# Editing a minibinder against a bacterial transcriptional repressor

The binder covers a helical face of a bacterial transcriptional repressor, together with neighbouring loops and part of the target's N-terminal region.

Target sequence: MQKNLLWYREILSRNNIKNTKQKEKILLELMQSSSHLMAEEIYQRVKNDKIGIATVYRSLKLFERLGIVKEIPMDGVKYYELKIYSKKPLHIHFKCSNCNVIIDIDDADINLDYIKLNQKVEMKRELEVNDVNITLLGLCKKCKEDLHGKTN

Starting binder, 94 residues: MPEEILEEFKKLIEEMDKKGKVSIWSALALIYEAALSVEATKEIAEKLKIIGDEIIEIFKISEKEDPKDYERQKELMKEAYELYKEYVEELKKQ

Computed backbone of the complex, before any changes:
């Protein structure tokens, strides 16, 4: 079926954590999404399965602790995405400050620059970089064009 | 230069043999440089990016530095080297 579901079950088993249908349903919503989700958005997607908001928060906290999901703050709002087996394992987050659209940027040449940035940081500062997150804030193409089309 | 990238693969794999690990960013930089350099051979570029994604995922799942994860990273770098070597050999055929 899905490699990330088998890996997820293995992680829970190794940590002696009971897998429940509720936890698995919450994870499946993240797996089916191509974008980042807030806890409230996940709740709206699972409330018809009688899963409460508190269960969503507890499951996300557990998943973050186990390295299954990543919590990403963007402009004061917390979003969640799969950490493992995502479609874009390395990417930059962009958030439009006008319409709040989120764009994941993973073009190969941009990612190479991102990779080299981390390589340079490790070399120049004698550090070990084990996790990365770059969030850019600005105007998306549509909002930028709308502002340029406004009166003087 | 293709042959410079091939030599860098050899050097990095030798460093992994000696030290057991290299920086993930050094490994990924080489894979992405290789993938971008094979633009006309999109199949090889795609395979190289898949190898890079797997290296990223190994590092994301490690709760501690596990020697098996470093051995898997080395296997992946050798696979990337062989793919790039294939590309270089194809260039010689024109």
């Amino acid at each position: 079926m899905q490699k990330n579901l088998l890996w997820y079950r293995e992680i829970l088993s190794r940590n002696n954590i009971k897998n429940t249908k509720q936890k698995e349903k919450i994870l499946l919503e993240l797996m089916q999404s191509s974008s980042h989700l807030m806890a409230e958005e996940i709740y709206q997607r699972v409330k018809n399965d009688k899963i409460g908001i508190a269960t969503v928060y507890r499951s996300l906290k557990l998943f973050e602790r186990l390295g299954i999901v990543k919590e990403i703050p963007m402009d004061g709002v917390k979003y969640y995405e799969l950490k493992i087996y995502s479609k874009k394992p390395l990417h930059i987050h962009f958030k439009c400050s006008n319409c709040n659209v989120i764009i994941d940027i993973d073009d190969a040449d941009i990612n190479l620059d991102y990779i080299k940035l981390n390589q340079k940081v490790e070399m120049k500062r004698e550090l070990e970089v084990n996790d990365v997150n770059i969030t850019l804030l600005g105007l998306c193409k549509k909002c930028k064009e709308d502002l340029h089309g406004k009166t003087n | 230069m293709p042959e410079e990238i091939l030599e860098e693969f050899k050097k990095l794999i030798e460093e992994m043999d000696k030290k057991g690990k290299v920086s993930i960013w050094s490994a990924l930089a080489l894979i992405y440089e290789a993938a971008l350099s094979v633009e006309a051979t999109k199949e090889i570029a795609e395979k190289l990016k898949i190898i890079g994604d797997e290296i990223i995922e190994i590092f994301k799942i490690s709760e501690k530095e596990d020697p098996k994860d470093y051995e898997r990273q080395k296997e992946l770098m050798k696979e990337a080297y062989e793919l790039y070597k294939e590309y270089v050999e194809e260039l010689k055929k024109q």

At the outset, binder helix 2 lies along target A108 to E122, while helix 3 meets the target loop spanning K83 to P89. Every structure and binding outcome here comes from a model's prediction, not from measurement. Each candidate is compared with the template, the best design so far, and edited positions are always the binder's.

## Candidate 1

S37→D and K49→L replace residues without steady target contacts. K60→H replaces a lysine that touches target I84 and hydrogen-bonds to the backbone of K83 and P89.

The candidate is more likely to bind, by the model, and becomes the template. L49 meets target A108, H60 rests against target K83, and D37 stays free. The added nonpolar contact may help, though no edit is tested alone.

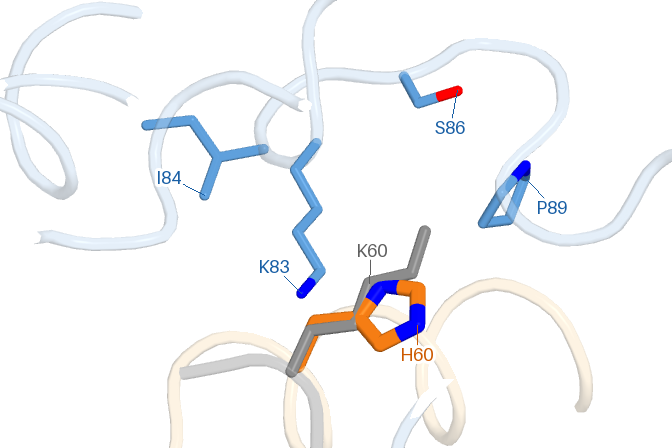
K60→H beside target K83, I84, S86 and P89, with old side chains gray, new ones orange and target residues blue. The close-ups each come from a single predicted structure, whose polar contacts are dashed; the description keeps to bonds found in a majority of the models.

## Candidate 2

E33→G removes a glutamate that touches target L112 and forms a salt bridge with K116, while F59→T removes a ring lying against target N130.

Affinity is expected to fall sharply. The binder docks differently, with G33 grazing target A108 and T59 out of contact. Lost packing, lost charge pairing and glycine's poor helix propensity could all contribute.

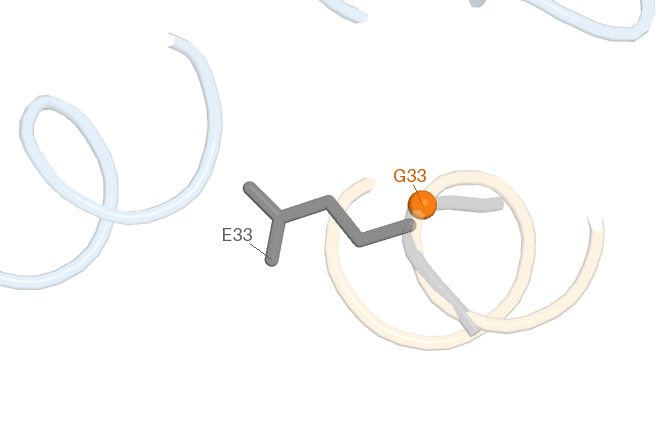
E33→G, with the template superposed on the candidate's pose and no target residue close enough to draw.

## Candidate 3

I44→V in helix 3 and E82→K in helix 4 alter residues that make no steady target contact.

The pair is expected to enhance affinity and is carried forward. Neither new residue engages the target, so contacts do not explain the gain.

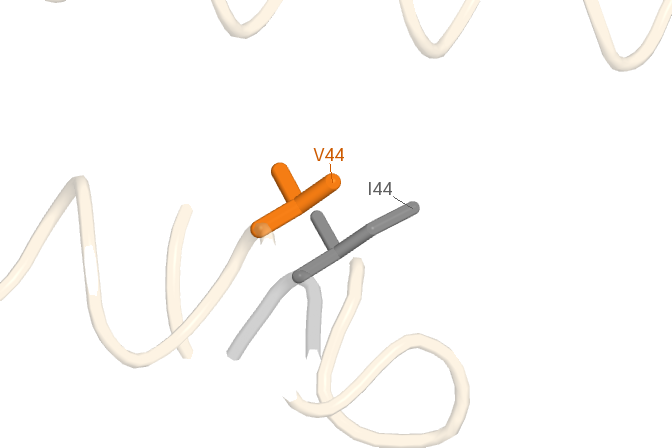
I44→V, with no target residue within drawing range.

## Candidate 4

W25→F replaces a tryptophan nestled among target I115, N118, Q119, E122, V129 and V132 and hydrogen-bonded to the V129 backbone. A29→R enlarges a residue that skims target L112, I115 and Q119.

By the model, binding is far less likely. F25 keeps the same neighbours but cannot donate the hydrogen bond. R29 bonds to target Q119 and meets K116, a like charge. The missing bond or crowding at 29 may be responsible.

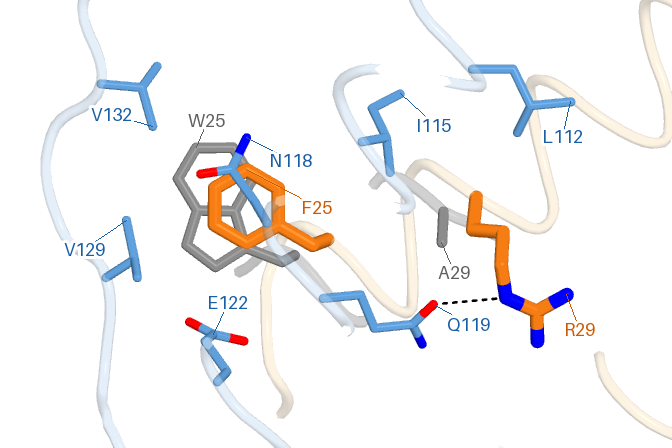
W25→F and A29→R with target L112, I115, N118, Q119, E122, V129 and V132.

## Candidate 5

I50→K and I55→V change helix 3 residues with no lasting target contact.

Expected affinity is essentially unchanged, and the template stays. Both replacements also remain off the interface, which probably explains their tolerance.

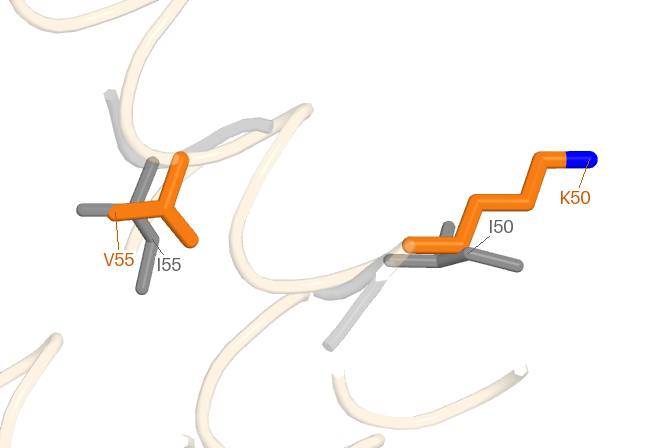
I50→K and I55→V, with no target residue near enough to show.

## Candidate 6

M16→R and I58→V affect residues without steady contacts, and E63→D shortens a loop residue that brushes target R14.

The model finds binding about as likely as before, so the template is kept. None of the new residues holds a contact, suggesting that the brush with target R14 matters little here.

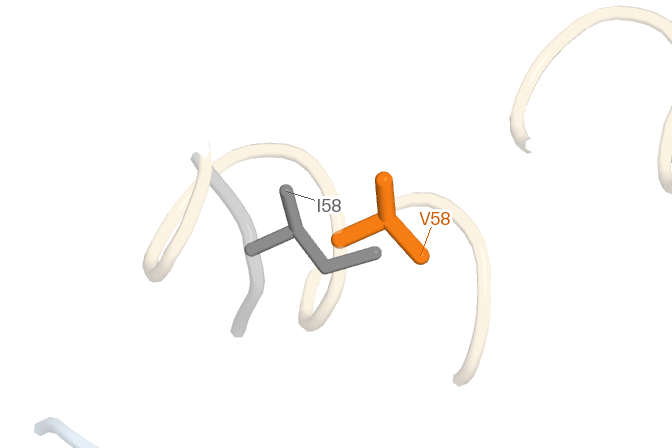
I58→V, with no target residue close enough to draw.

## Candidate 7

L36→E puts a charge where leucine contacts target A108, D109 and L112. I61→V shortens a residue touching target I11.

These edits are expected to reduce affinity greatly. E36 only grazes target L112, V61 has no steady partner, and binder H60 loses its packing and backbone hydrogen bond with target K83. A carboxylate plausibly fits poorly between nonpolar side chains and acidic target D109.

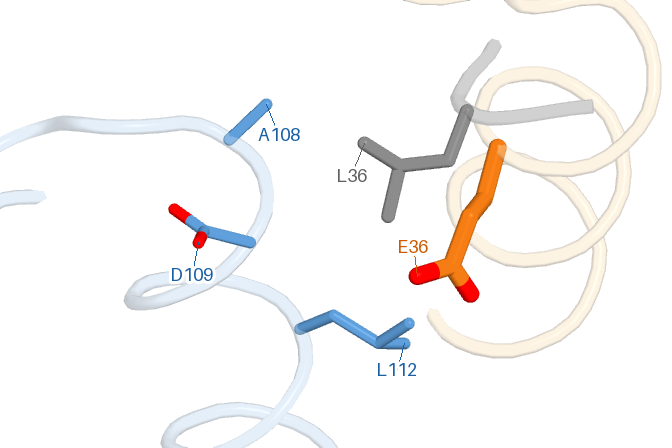
L36→E beside target A108, D109 and L112.

## Candidate 8

Y32→D removes a ring covering target A108, N111, L112 and I115. L36→I reshapes the adjacent contact with target A108, D109 and L112.

Binding becomes much less likely, by the model, which cannot place the binder reliably. No new contacts can be read, but a short acid seems a poor cover for this largely nonpolar patch.

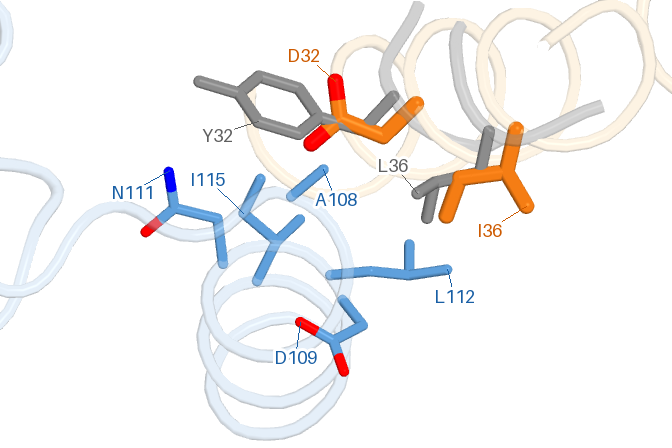
Y32→D and L36→I with target A108, D109, N111, L112 and I115.

## Candidate 9

S23→A removes a hydroxyl bonded to target E122, D53→L replaces a residue against target P89, and E57→K reverses a charge beside target W7.

A large loss of affinity is expected. L53 still meets target P89, K57 touches target W7 and I84, and binder W25 gains target L90. However, A23 makes no contact and binder H60 loses its bond to target K83. The forfeited hydrogen bonds may outweigh the added packing.

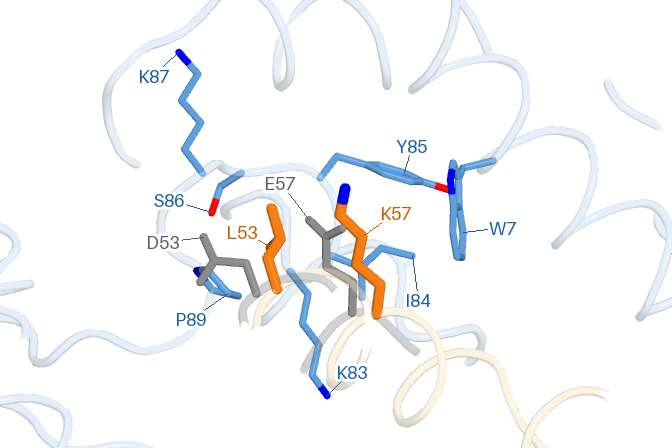
E57→K and D53→L near target W7, I84, Y85 and P89.

## Candidate 10

I61→V trims the residue touching target I11, and D69→L removes a helix 4 salt bridge with target R14.

The model rates this candidate more likely to bind, making it the template. V61 settles against target W7, I84 and Y85, its backbone hydrogen-bonding to R14, while L69 is free. Losing the bridge may release target R14 for this bond. Valine made no such contacts in candidate 7, so its fit appears to depend on context.

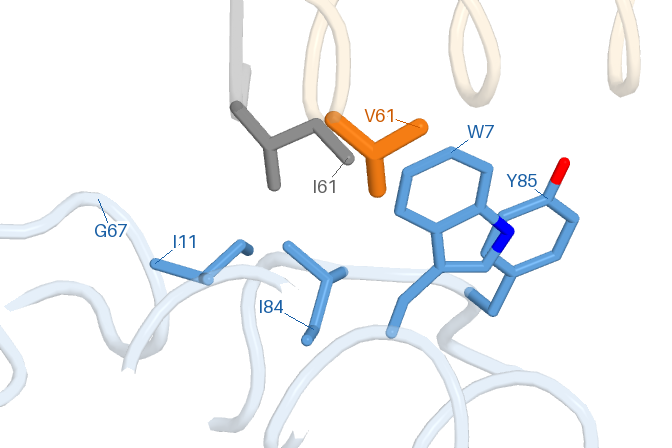
I61→V among target W7, I11, G67, I84 and Y85.

## Candidate 11

L36→V shortens the contact with target A108, D109 and L112. S62→R replaces a loop serine that skims target R14.

Affinity is expected to decline. V36 no longer reaches target L112, and R62 has no partner. Binder L49 packs against target A108, but binder V61 loses its bond to target R14. Valine may be too short, or the new arginine may repel R14.

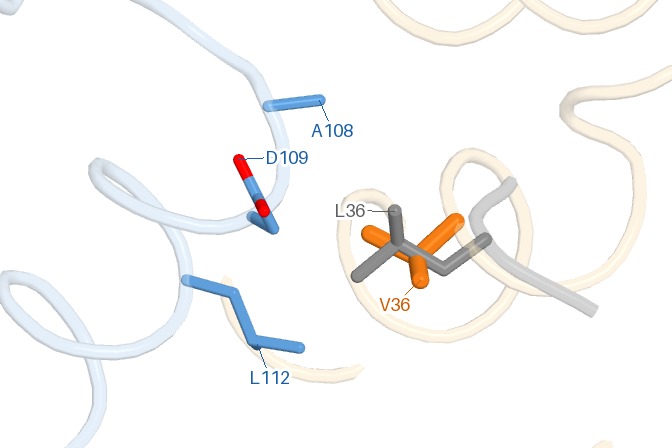
L36→V beside target A108, D109 and L112.

## Candidate 12

S23→K replaces the serine bonded to target E122, and L49→V shrinks a residue now only grazing target A108.

The candidate is far less likely to bind, by the model. K23 hardly reaches target E122, and V49 loses contact. The binder shifts, pulling its I56 off target P89 and its H60 off target K83. Opposite charge apparently cannot substitute for serine's short hydrogen bond.

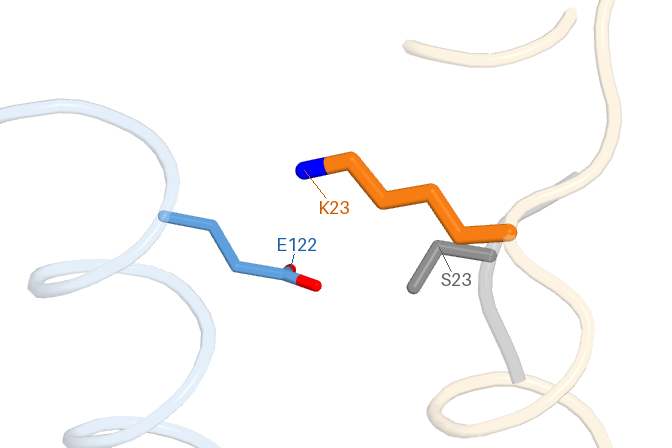
S23→K beside target E122.

## Candidate 13

D53→S alters a contact with target P89, I58→P replaces a residue brushing target Y85, and E63→K reverses a charge lying against target R14.

Together they are expected to reduce affinity substantially. S53 retains target P89, but P58 and K63 lose contact, and binder V61's bond to target R14 disappears. Proline probably distorts helix 3, and lysine may repel the arginine.

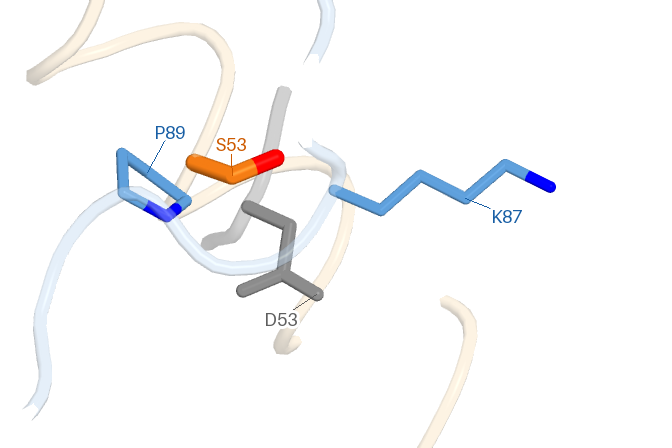
D53→S near target K87 and P89.

## Candidate 14

W25→E replaces the tryptophan seated between target I115, E122 and V129. V61→I enlarges the residue against target W7, I84 and Y85.

By the model, binding is much less likely, and no dependable pose emerges. Earlier templates accommodate I61, so the likelier cause is exchanging a large ring for an acid beside target E122.

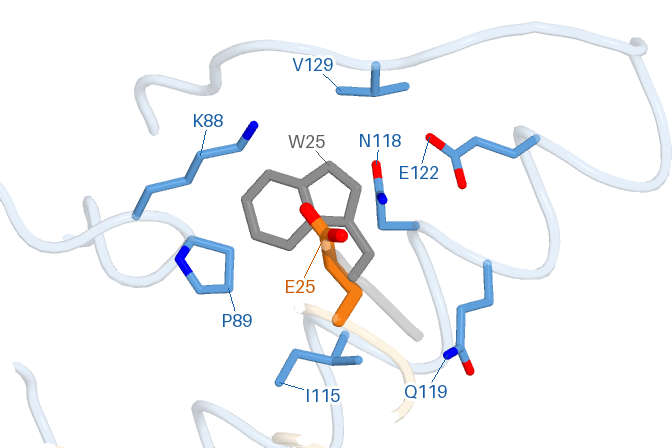
W25→E near target I115, N118, Q119, E122 and V129.

## Candidate 15

E33→Q neutralizes the residue touching target L112 and paired with K116. L49→Y and E54→Q replace light contacts, the first with target A108 and the second with target K3 and Y85.

Expected affinity drops steeply. In a different pose, Q33 meets target A108 and bonds to N111, Y49 meets target K87, and Q54 is free. As in candidate 2, relocation accompanies loss of the salt bridge, suggesting that it helps position the binder.

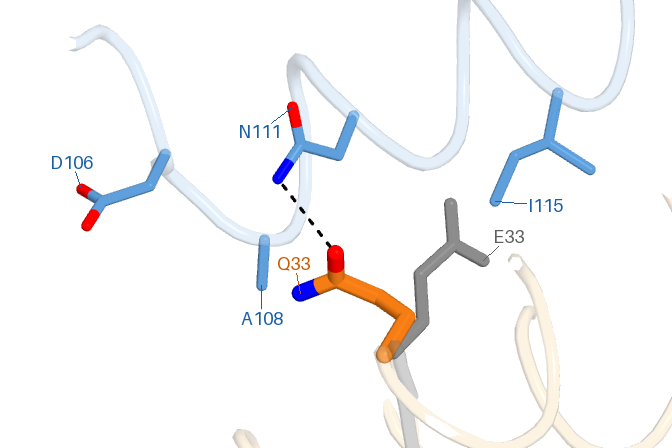
E33→Q near target D106, A108, N111 and I115, with the template superposed on the candidate's pose.

## Candidate 16

L28→I changes a contact with target I115, and V61→Y enlarges the residue that meets target W7, I84 and Y85 and bonds to R14.

This candidate is less likely to bind, by the model. I28 keeps its partner, whereas Y61 retains only target W7, perhaps because the ring is too bulky for the site.

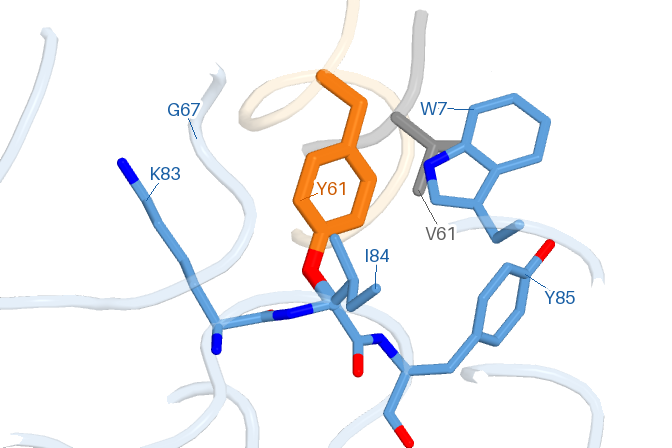
V61→Y among target W7, G67, K83, I84 and Y85.

## Candidate 17

A29→Q enlarges the alanine skimming target L112, I115 and Q119. L36→M alters the contact with target A108, D109 and L112, and I58→V trims a residue brushing target Y85.

The edits are expected to reduce affinity severely. Q29 meets target K116 and bonds to Q119, but M36 misses target A108 and V58 is free. Binder W25, D53 and H60 lose interactions with target Q119, P89 and K83, respectively. A long side chain at 29 may wedge the surfaces apart.

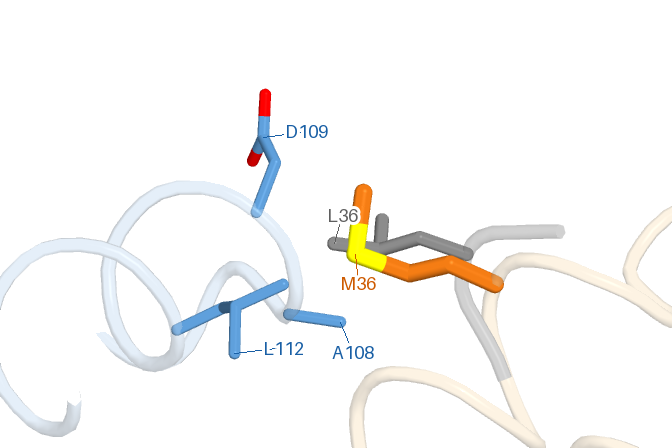
L36→M beside target A108, D109 and L112.

## What the predictions favor

Candidate 10 is the best design, with a confidently modelled interface, and is far more likely to bind than the start, by the model. It carries S37→D, I44→V, K49→L, K60→H, I61→V, D69→L and E82→K.

Final binder: MPEEILEEFKKLIEEMDKKGKVSIWSALALIYEAALDVEATKEVAEKLLIIGDEIIEIFHVSEKEDPKLYERQKELMKEAYKLYKEYVEELKKQ

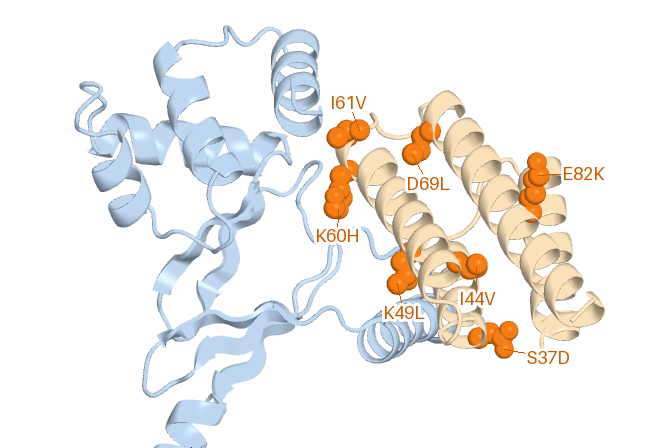
The final complex, with the target pale blue, the binder pale orange and side chains differing from the start as orange spheres.

Because edits come in groups, individual preferences are inferred. On binder helix 2, the predictions favor tryptophan at 25 for both bulk and a hydrogen bond to target V129, an aromatic at 32 and leucine at 36 over target A108 and L112, and an acid at 33 facing target K116. Small residues suit 23 and 29, with serine at 23 bonding to target E122.

On binder helix 3, the favored arrangement has I56 against target P89, E57 and H60 bonding to the target loop's backbone, and a compact nonpolar residue at 61 against target W7, I84 and Y85. The predictions disfavor acids at binder 25, 32 and 36, long side chains at 29, a large ring at 61, proline within helix 3, and positive charge near target R14.